Engineer: The target is bacterial heat shock protein 15: MFMDTASPDSAIRLDKWLWAARFFKTRTLAAEAAAGGKVKLNGERVKAAKAIRLGDALNIHIGPYEYVVRVLVLSAKRGPATQAALLYEESESSQTARKALATRLAAERQHAIHTNGRPSKKERRQIIRFKKSRTE

The starting nanobody, numbered sequentially, is: EVKLVESGGGLVQPGGSLRLSCAASGSISSLTFMGWYRQTPGKQRDLVADINIYGETRYGDSVKGRFTISRDNTKNTVYLQMNSLKPEDTAVYYCYGYLRGKGDYWGQGTQVTVSS

Computed backbone of the complex, before any changes:
Amino acid sequence: MFMDTASPDSAIRLDKWLWAARFFKTRTLAAEAAAGGKVKLNGERVKAAKAIRLGDALNIHIGPYEYVVRVLVLSAKRGPATQAALLYEESESSQTARKALATRLAAERQHAIHTNGRPSKKERRQIIRFKKSRTE
Amino acid sequence: EVKLVESGGGLVQPGGSLRLSCAASGSISSLTFMGWYRQTPGKQRDLVADINIYGETRYGDSVKGRFTISRDNTKNTVYLQMNSLKPEDTAVYYCYGYLRGKGDYWGQGTQVTVSS
């Protein structure tokens, strides 16, 4: 081949990486999330098959929560949660926001019980989807 | 504290080659990424290449196929082999490091000039 192509980047499909990093229980769920606009790569909506690279920033919406992470490792292997967490680093602001939201939603469930109130239809759907997408 | 020290810059003719080195010093086990960005006056720093501790790499589009990054984890040192240099590659090249939980680290920069 007389024409030089780009030096090969290390790369992995977005849906496979999301599964390997344990953001989604299956590759199918990861692919559906990307297709549904729940995942942005460097600020832009992307397809499930999009190749991600070292150092990429991902915004991942799961139920009511958002994870903002930097890709550190491109492994295609899904290990236990402790090993999967090494594939990325979540920003401190992302972790803080998720914890604050979790506390608020828990307080709203308790308030709804005491006041004869119920969570809104949207809130119930977000909670159900969150549990479903994070469980093995 | 992490310090990054570059070497290997200089003046080279178009089509020539240079090899940059960057050593990380300080009390660290390893940087998550090491690599290189470059900057021309008045512009933002652009990714040239980076590499993680497992040897996974990323290259800027303009240097793919001409530059090769490599890393020696035992020396906390990253190397950039720059082949087929063009005048457009003229820039200050900054060593870059990323440490999980700590953030970005930058070297002082080394000038690379490609001119006939």

Analyst: Every structure and binding outcome here comes from prediction rather than measurement.

Engineer: The first mutant combines F33Y and E56Q. In the nanobody's CDR1, Phe33 rests against target Leu54, Gly55 and Leu72. In CDR2, Glu56 touches target Ser10 and Leu74 and hydrogen-bonds to the Leu74 backbone. Should this be considered a gain-of-binding variant?

Analyst: Yes, it is predicted to gain binding and becomes the current lead. Tyr33 keeps the ring's contacts and adds a hydrogen bond to target Arg70, while Gln56 holds the same contacts without a charge. Either could be responsible.

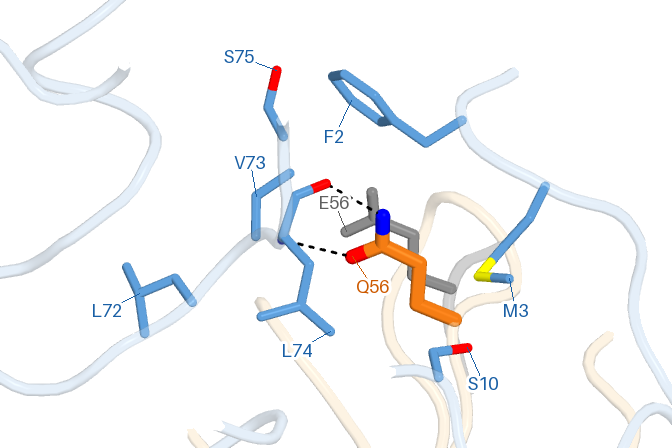
E56Q near target Ser10 and Leu74, with the old side chain gray, the new one orange and target residues blue. The close-ups each come from a single predicted structure, whose polar contacts are dashed; the description keeps to bonds found in a majority of the models.

Engineer: Next are T57S and R58W in CDR2. Thr57 hydrogen-bonds to target Ser7, Pro8 and Ser10. Arg58 bonds to the target's Leu54 backbone and lies against the like-charged Arg53. Does affinity rise or fall compared with the current lead?

Analyst: Neither; predicted affinity is conserved, so the lead stands. Ser57 only grazes target Pro8, and Trp58 leans on Arg53. Relief of charge repulsion may offset the lost hydrogen bonds.

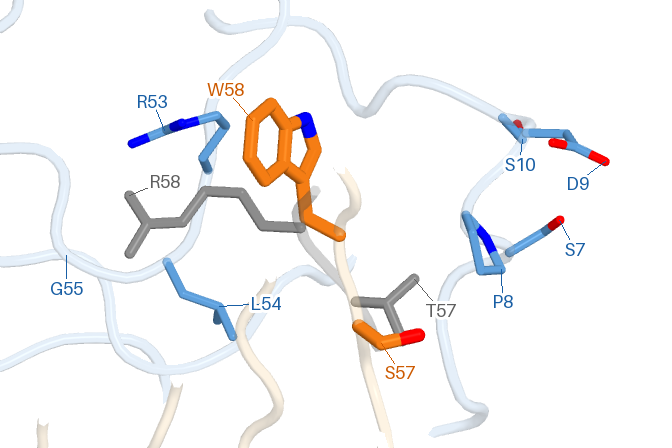
R58W and T57S beside target Pro8, Ser10, Arg53 and Leu54.

Engineer: R58Y replaces that same arginine, and R100L replaces a CDR3 arginine that touches target Leu72 and Glu89 and bonds to the Ala85 and Tyr88 backbones. Keep or toss, binding-wise?

Analyst: Toss; predicted binding worsens sharply, and no reliable binding arrangement emerges. Leucine's side chain cannot donate hydrogen bonds, which makes R100L a suspect, though R58Y may contribute.

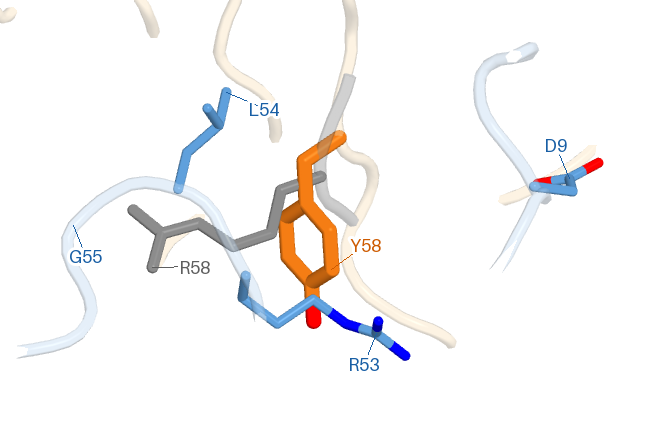
R58Y near target Asp9, Arg53, Leu54 and Gly55.

Engineer: Y33F removes the hydroxyl that bonds to target Arg70, and T57H replaces the threonine bonded to target Ser7, Pro8 and Ser10. Does the pair favour binding or disfavour it?

Analyst: Favours it in the prediction, and both carry forward into the current lead. Phe33 still lies against target Arg70, so the hydroxyl seems dispensable. His57 touches Ser7 and keeps the bonds to Pro8 and Ser10. The contacts don't clearly explain the gain.

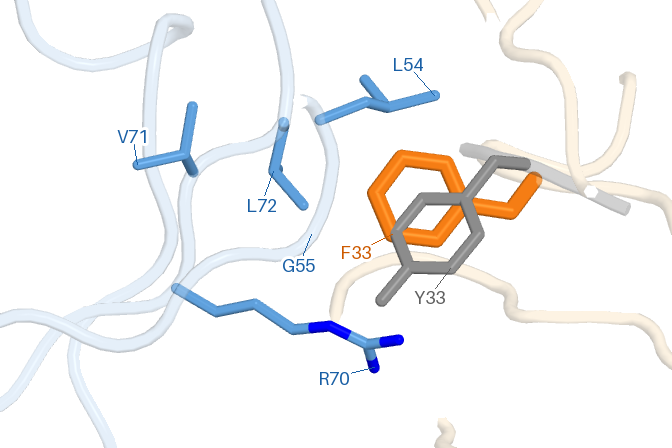
Y33F among target Leu54, Gly55, Arg70 and Leu72.

Engineer: Now Q56S with Y98R. Gln56 touches target Ser10 and bonds to the Leu74 backbone; Tyr98, in CDR3, touches target Arg70 and bonds to Glu89. Does binding rise?

Analyst: No, it is predicted to fall steeply, with no trustworthy placement of the nanobody. Serine may be too short to reach target Leu74, and the new arginine could repel target Arg70.

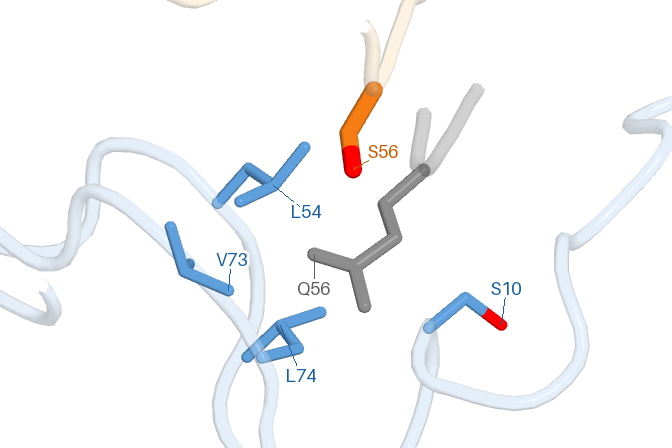
Q56S near target Ser10, Leu54 and Leu74.

Engineer: F33V and Y98T shrink two aromatics. Phe33 covers target Leu54, Gly55, Arg70 and Leu72, while Tyr98 meets Arg70 and Glu89. Is this a gain-of-binding variant?

Analyst: No, predicted binding is neutral, and the lead stays. The nanobody shifts, with Val33 still touching both target leucines and Thr98 bonding to Arg70 as the nanobody's Tyr96 lets go of it. Neither ring appears indispensable.

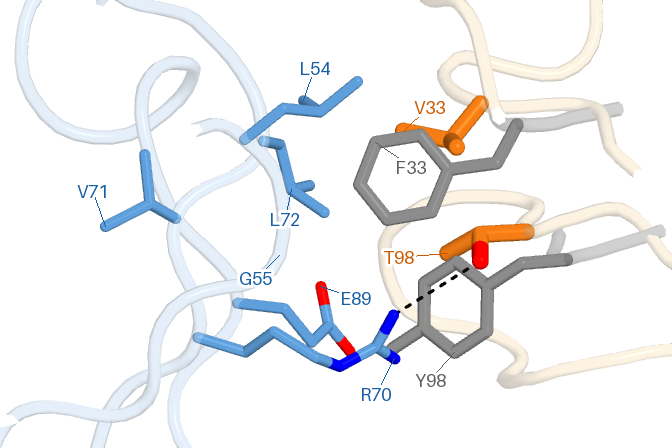
F33V and Y98T near target Leu54, Arg70, Leu72 and Glu89.

Engineer: D50L changes a CDR2 aspartate that only brushes target Leu54. Does it gain or lose affinity against the current lead?

Analyst: It gains predicted affinity and becomes the current lead. Leu50 nestles against target Leu54, as does the nanobody's Gln56 now, and its Arg58 forms a salt bridge with target Asp56. A hydrophobic side chain probably suits the neighbouring leucine better than a carboxylate, which is costly to shield from water.

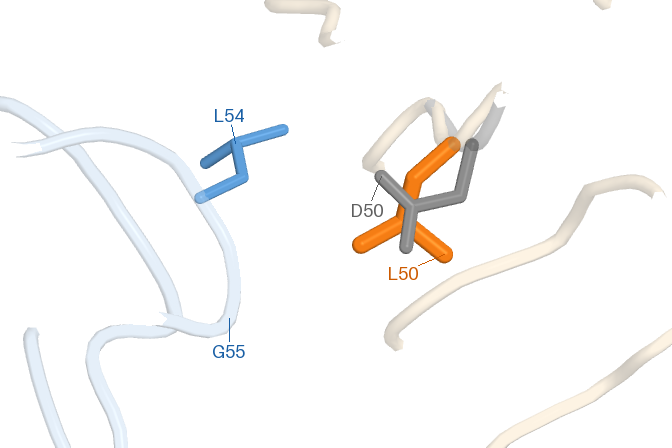
D50L beside target Leu54 and Gly55.

Engineer: F33W enlarges the ring over target Leu54, Gly55, Arg70 and Leu72. H57N replaces the histidine bonded to target Pro8 and Ser10. Keep or toss?

Analyst: Toss; modelled binding is much worse. Trp33 and the nanobody's Leu50 both lose target Leu54, while Asn57 holds Ser10 but releases Pro8. The bulky indole may disrupt the hydrophobic cluster, though the asparagine could share the blame.

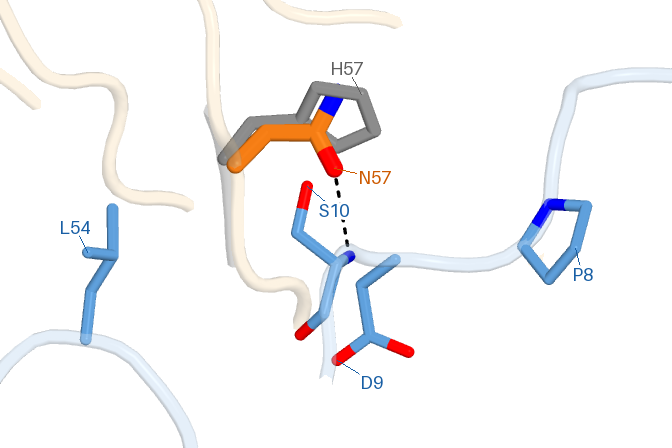
H57N near target Pro8, Asp9 and Ser10.

Engineer: What about Q56G with H57K? Gln56 touches target Ser10, Leu54 and Leu74, bonding to the Leu74 backbone, and His57 bonds to Pro8 and Ser10. Favourable for binding or not?

Analyst: Unfavourable, according to the prediction. Gly56 loses target Leu74 and scarcely reaches the others, and Lys57 retains only its backbone pairing with Ser10. Together they probably loosen the grip of CDR2.

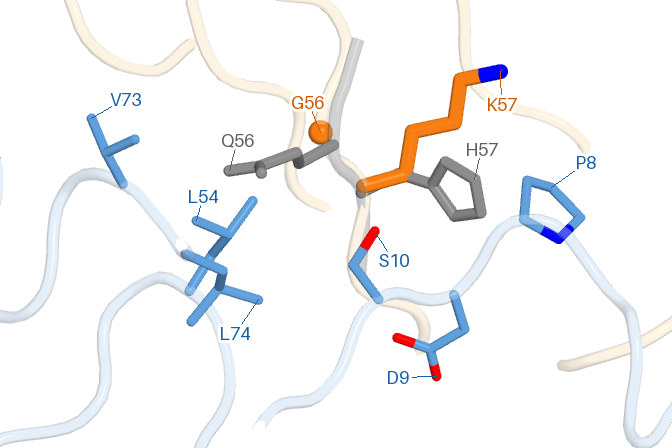
H57K and Q56G near target Pro8, Ser10, Leu54 and Leu74.

Engineer: Then N52S with R100L. Asn52, in CDR2, touches target Leu54 and bonds to the Leu72 backbone. Arg100 touches target Leu72 and bonds to the Ala85 and Tyr88 backbones. Does binding go up?

Analyst: No, predicted binding drops a long way. Ser52 keeps only target Leu54, and Leu100 merely touches Glu89. Both positions give up their hydrogen bonds to the target's backbone, a plausible cause.

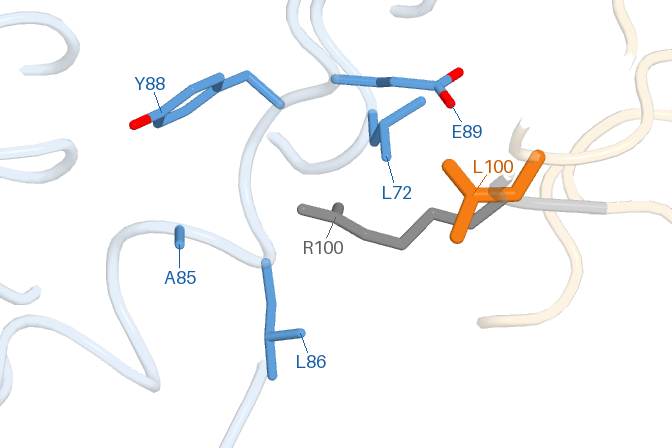
R100L near target Leu72, Ala85, Tyr88 and Glu89.

Engineer: Q56Y replaces the glutamine lying among target Ser10, Leu54 and Leu74, and D104E lengthens the CDR3 aspartate salt-bridged to target Arg70. Should this count as a gain of binding?

Analyst: No, it is predicted to lose binding heavily. Glu104 preserves the salt bridge, but Tyr56 trades all the glutamine's contacts for target Val73. That suggests the ring fits poorly, although D104E isn't tested alone.

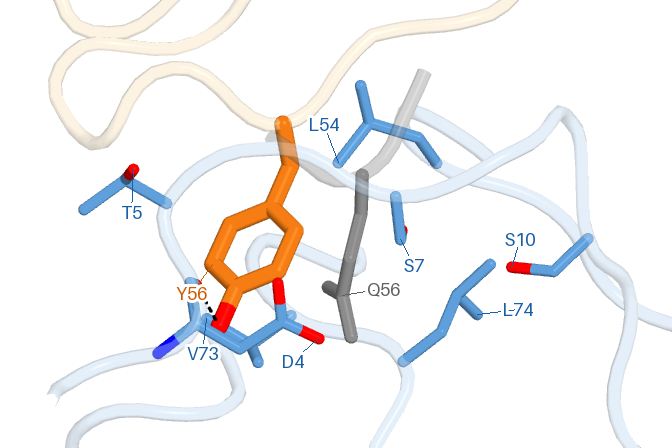
Q56Y near target Ser10, Leu54, Val73 and Leu74.

Engineer: Y54G removes a CDR2 ring resting on target Val73. G101S adds a side chain in CDR3, where the glycine's backbone bonds to target Glu89. Is affinity gained or lost relative to the current lead?

Analyst: Neither; computed affinity holds, and the lead is unchanged. Gly54 makes no lasting contact, while Ser101 keeps the backbone bond and adds a side-chain bond to target Glu89. The effects may cancel, or both may be small.

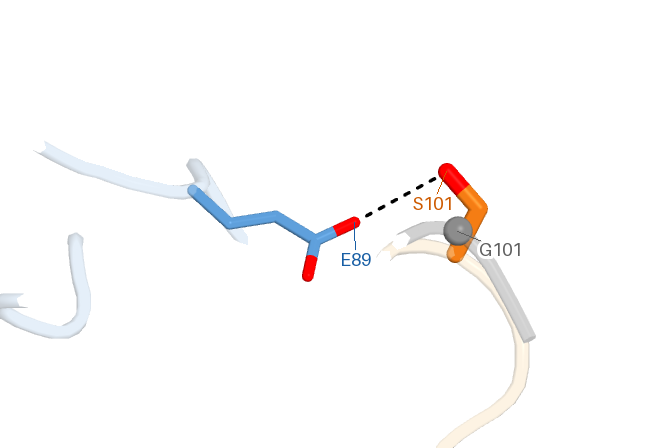
G101S beside target Glu89.

Engineer: Y98F removes the hydroxyl that bonds to target Glu89. Keep or toss?

Analyst: Either. Predicted binding is essentially unaffected, so the lead retains tyrosine. Phe98 touches target Leu72 instead, and that hydrophobic contact may compensate for a hydrogen bond of modest value.

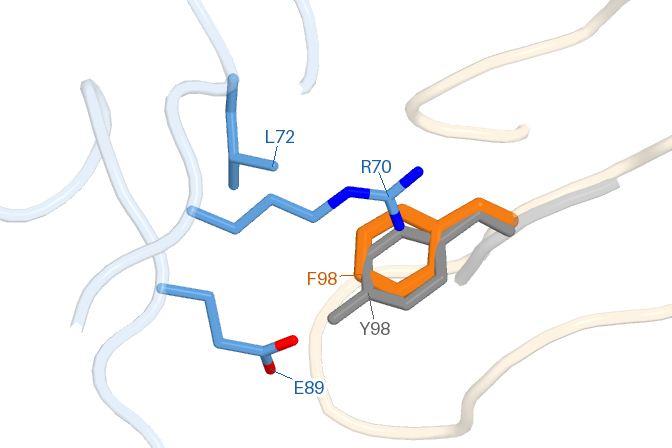
Y98F among target Arg70, Leu72 and Glu89.

Engineer: N52T changes the asparagine that touches target Leu54 and bonds to the Leu72 backbone. Does it favour binding or disfavour it?

Analyst: Disfavours it in the model. Thr52 still touches target Leu54 but loses the backbone bond, and the nanobody's Leu50 slips off Leu54. Like serine, threonine probably lacks the reach of asparagine's amide.

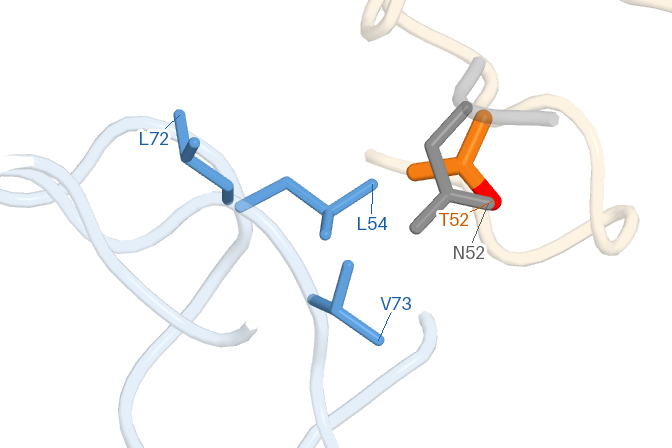
N52T near target Leu54, Leu72 and Val73.

Engineer: S30T changes a CDR1 serine with no persistent target contact, and H57T restores threonine where histidine bonds to target Pro8 and Ser10. Does binding rise?

Analyst: No, it is predicted to stay flat, so the lead remains. Thr30 also stays clear of the target, and Thr57 makes the same hydrogen bonds as histidine. Many involve the backbone at position 57, which may be why either residue serves.

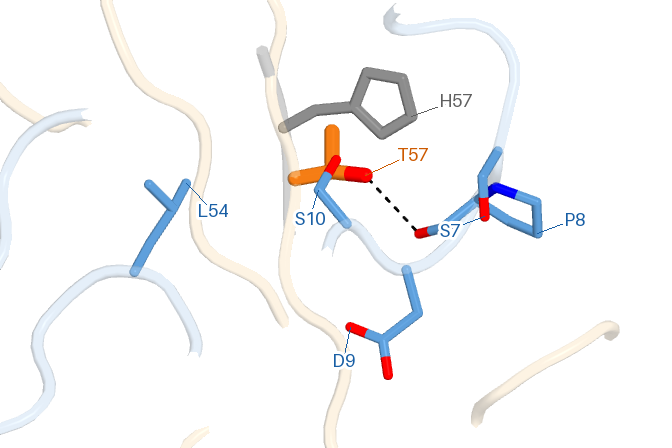
H57T near target Ser7, Pro8, Asp9 and Ser10.

Engineer: Which design is best overall?

Analyst: The one carrying D50L, E56Q and T57H, with Phe33 restored. It has a confidently modelled interface and is predicted to bind far better than the start: EVKLVESGGGLVQPGGSLRLSCAASGSISSLTFMGWYRQTPGKQRDLVALINIYGQHRYGDSVKGRFTISRDNTKNTVYLQMNSLKPEDTAVYYCYGYLRGKGDYWGQGTQVTVSS

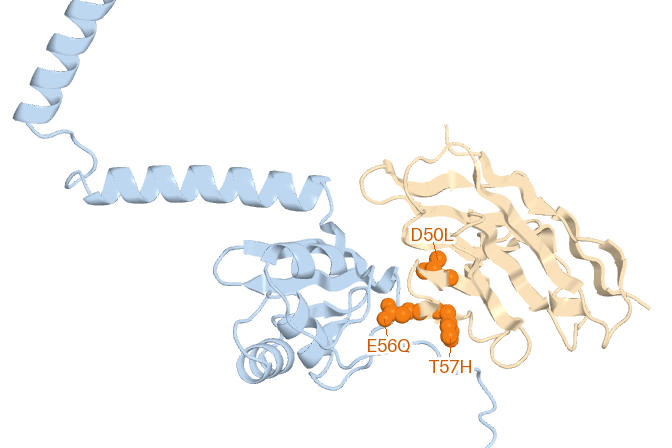
The final complex, with the target pale blue, the nanobody pale orange and side chains that differ from the start as orange spheres.

Engineer: So what does this target want from a binder?

Analyst: The predictions favour hydrophobic cover for target Leu54 and Leu72, supplied by the nanobody's Phe33 and Leu50, with D50L the only gain traced to a single mutation. Around that patch, they favour side chains able to hydrogen-bond to the target's backbone: Asn52 to Leu72, Gln56 to Leu74, and Arg100 to Ala85 and Tyr88. Histidine or threonine at 57 suits the target's Pro8 to Ser10 loop.

The best design also pairs complementary charges: nanobody Arg58 with target Asp56, Lys64 with Asp9, and Asp104 with Arg70, though their individual worth is untested. Nanobody positions 30, 54, 98 and 101 tolerate some substitution.

The predictions argue against aspartate at 50 and against short hydroxyl side chains at 52. Leucine at 100, tryptophan at 33, arginine at 98, and glycine, serine or tyrosine at 56 also look risky, but each appears only alongside another mutation.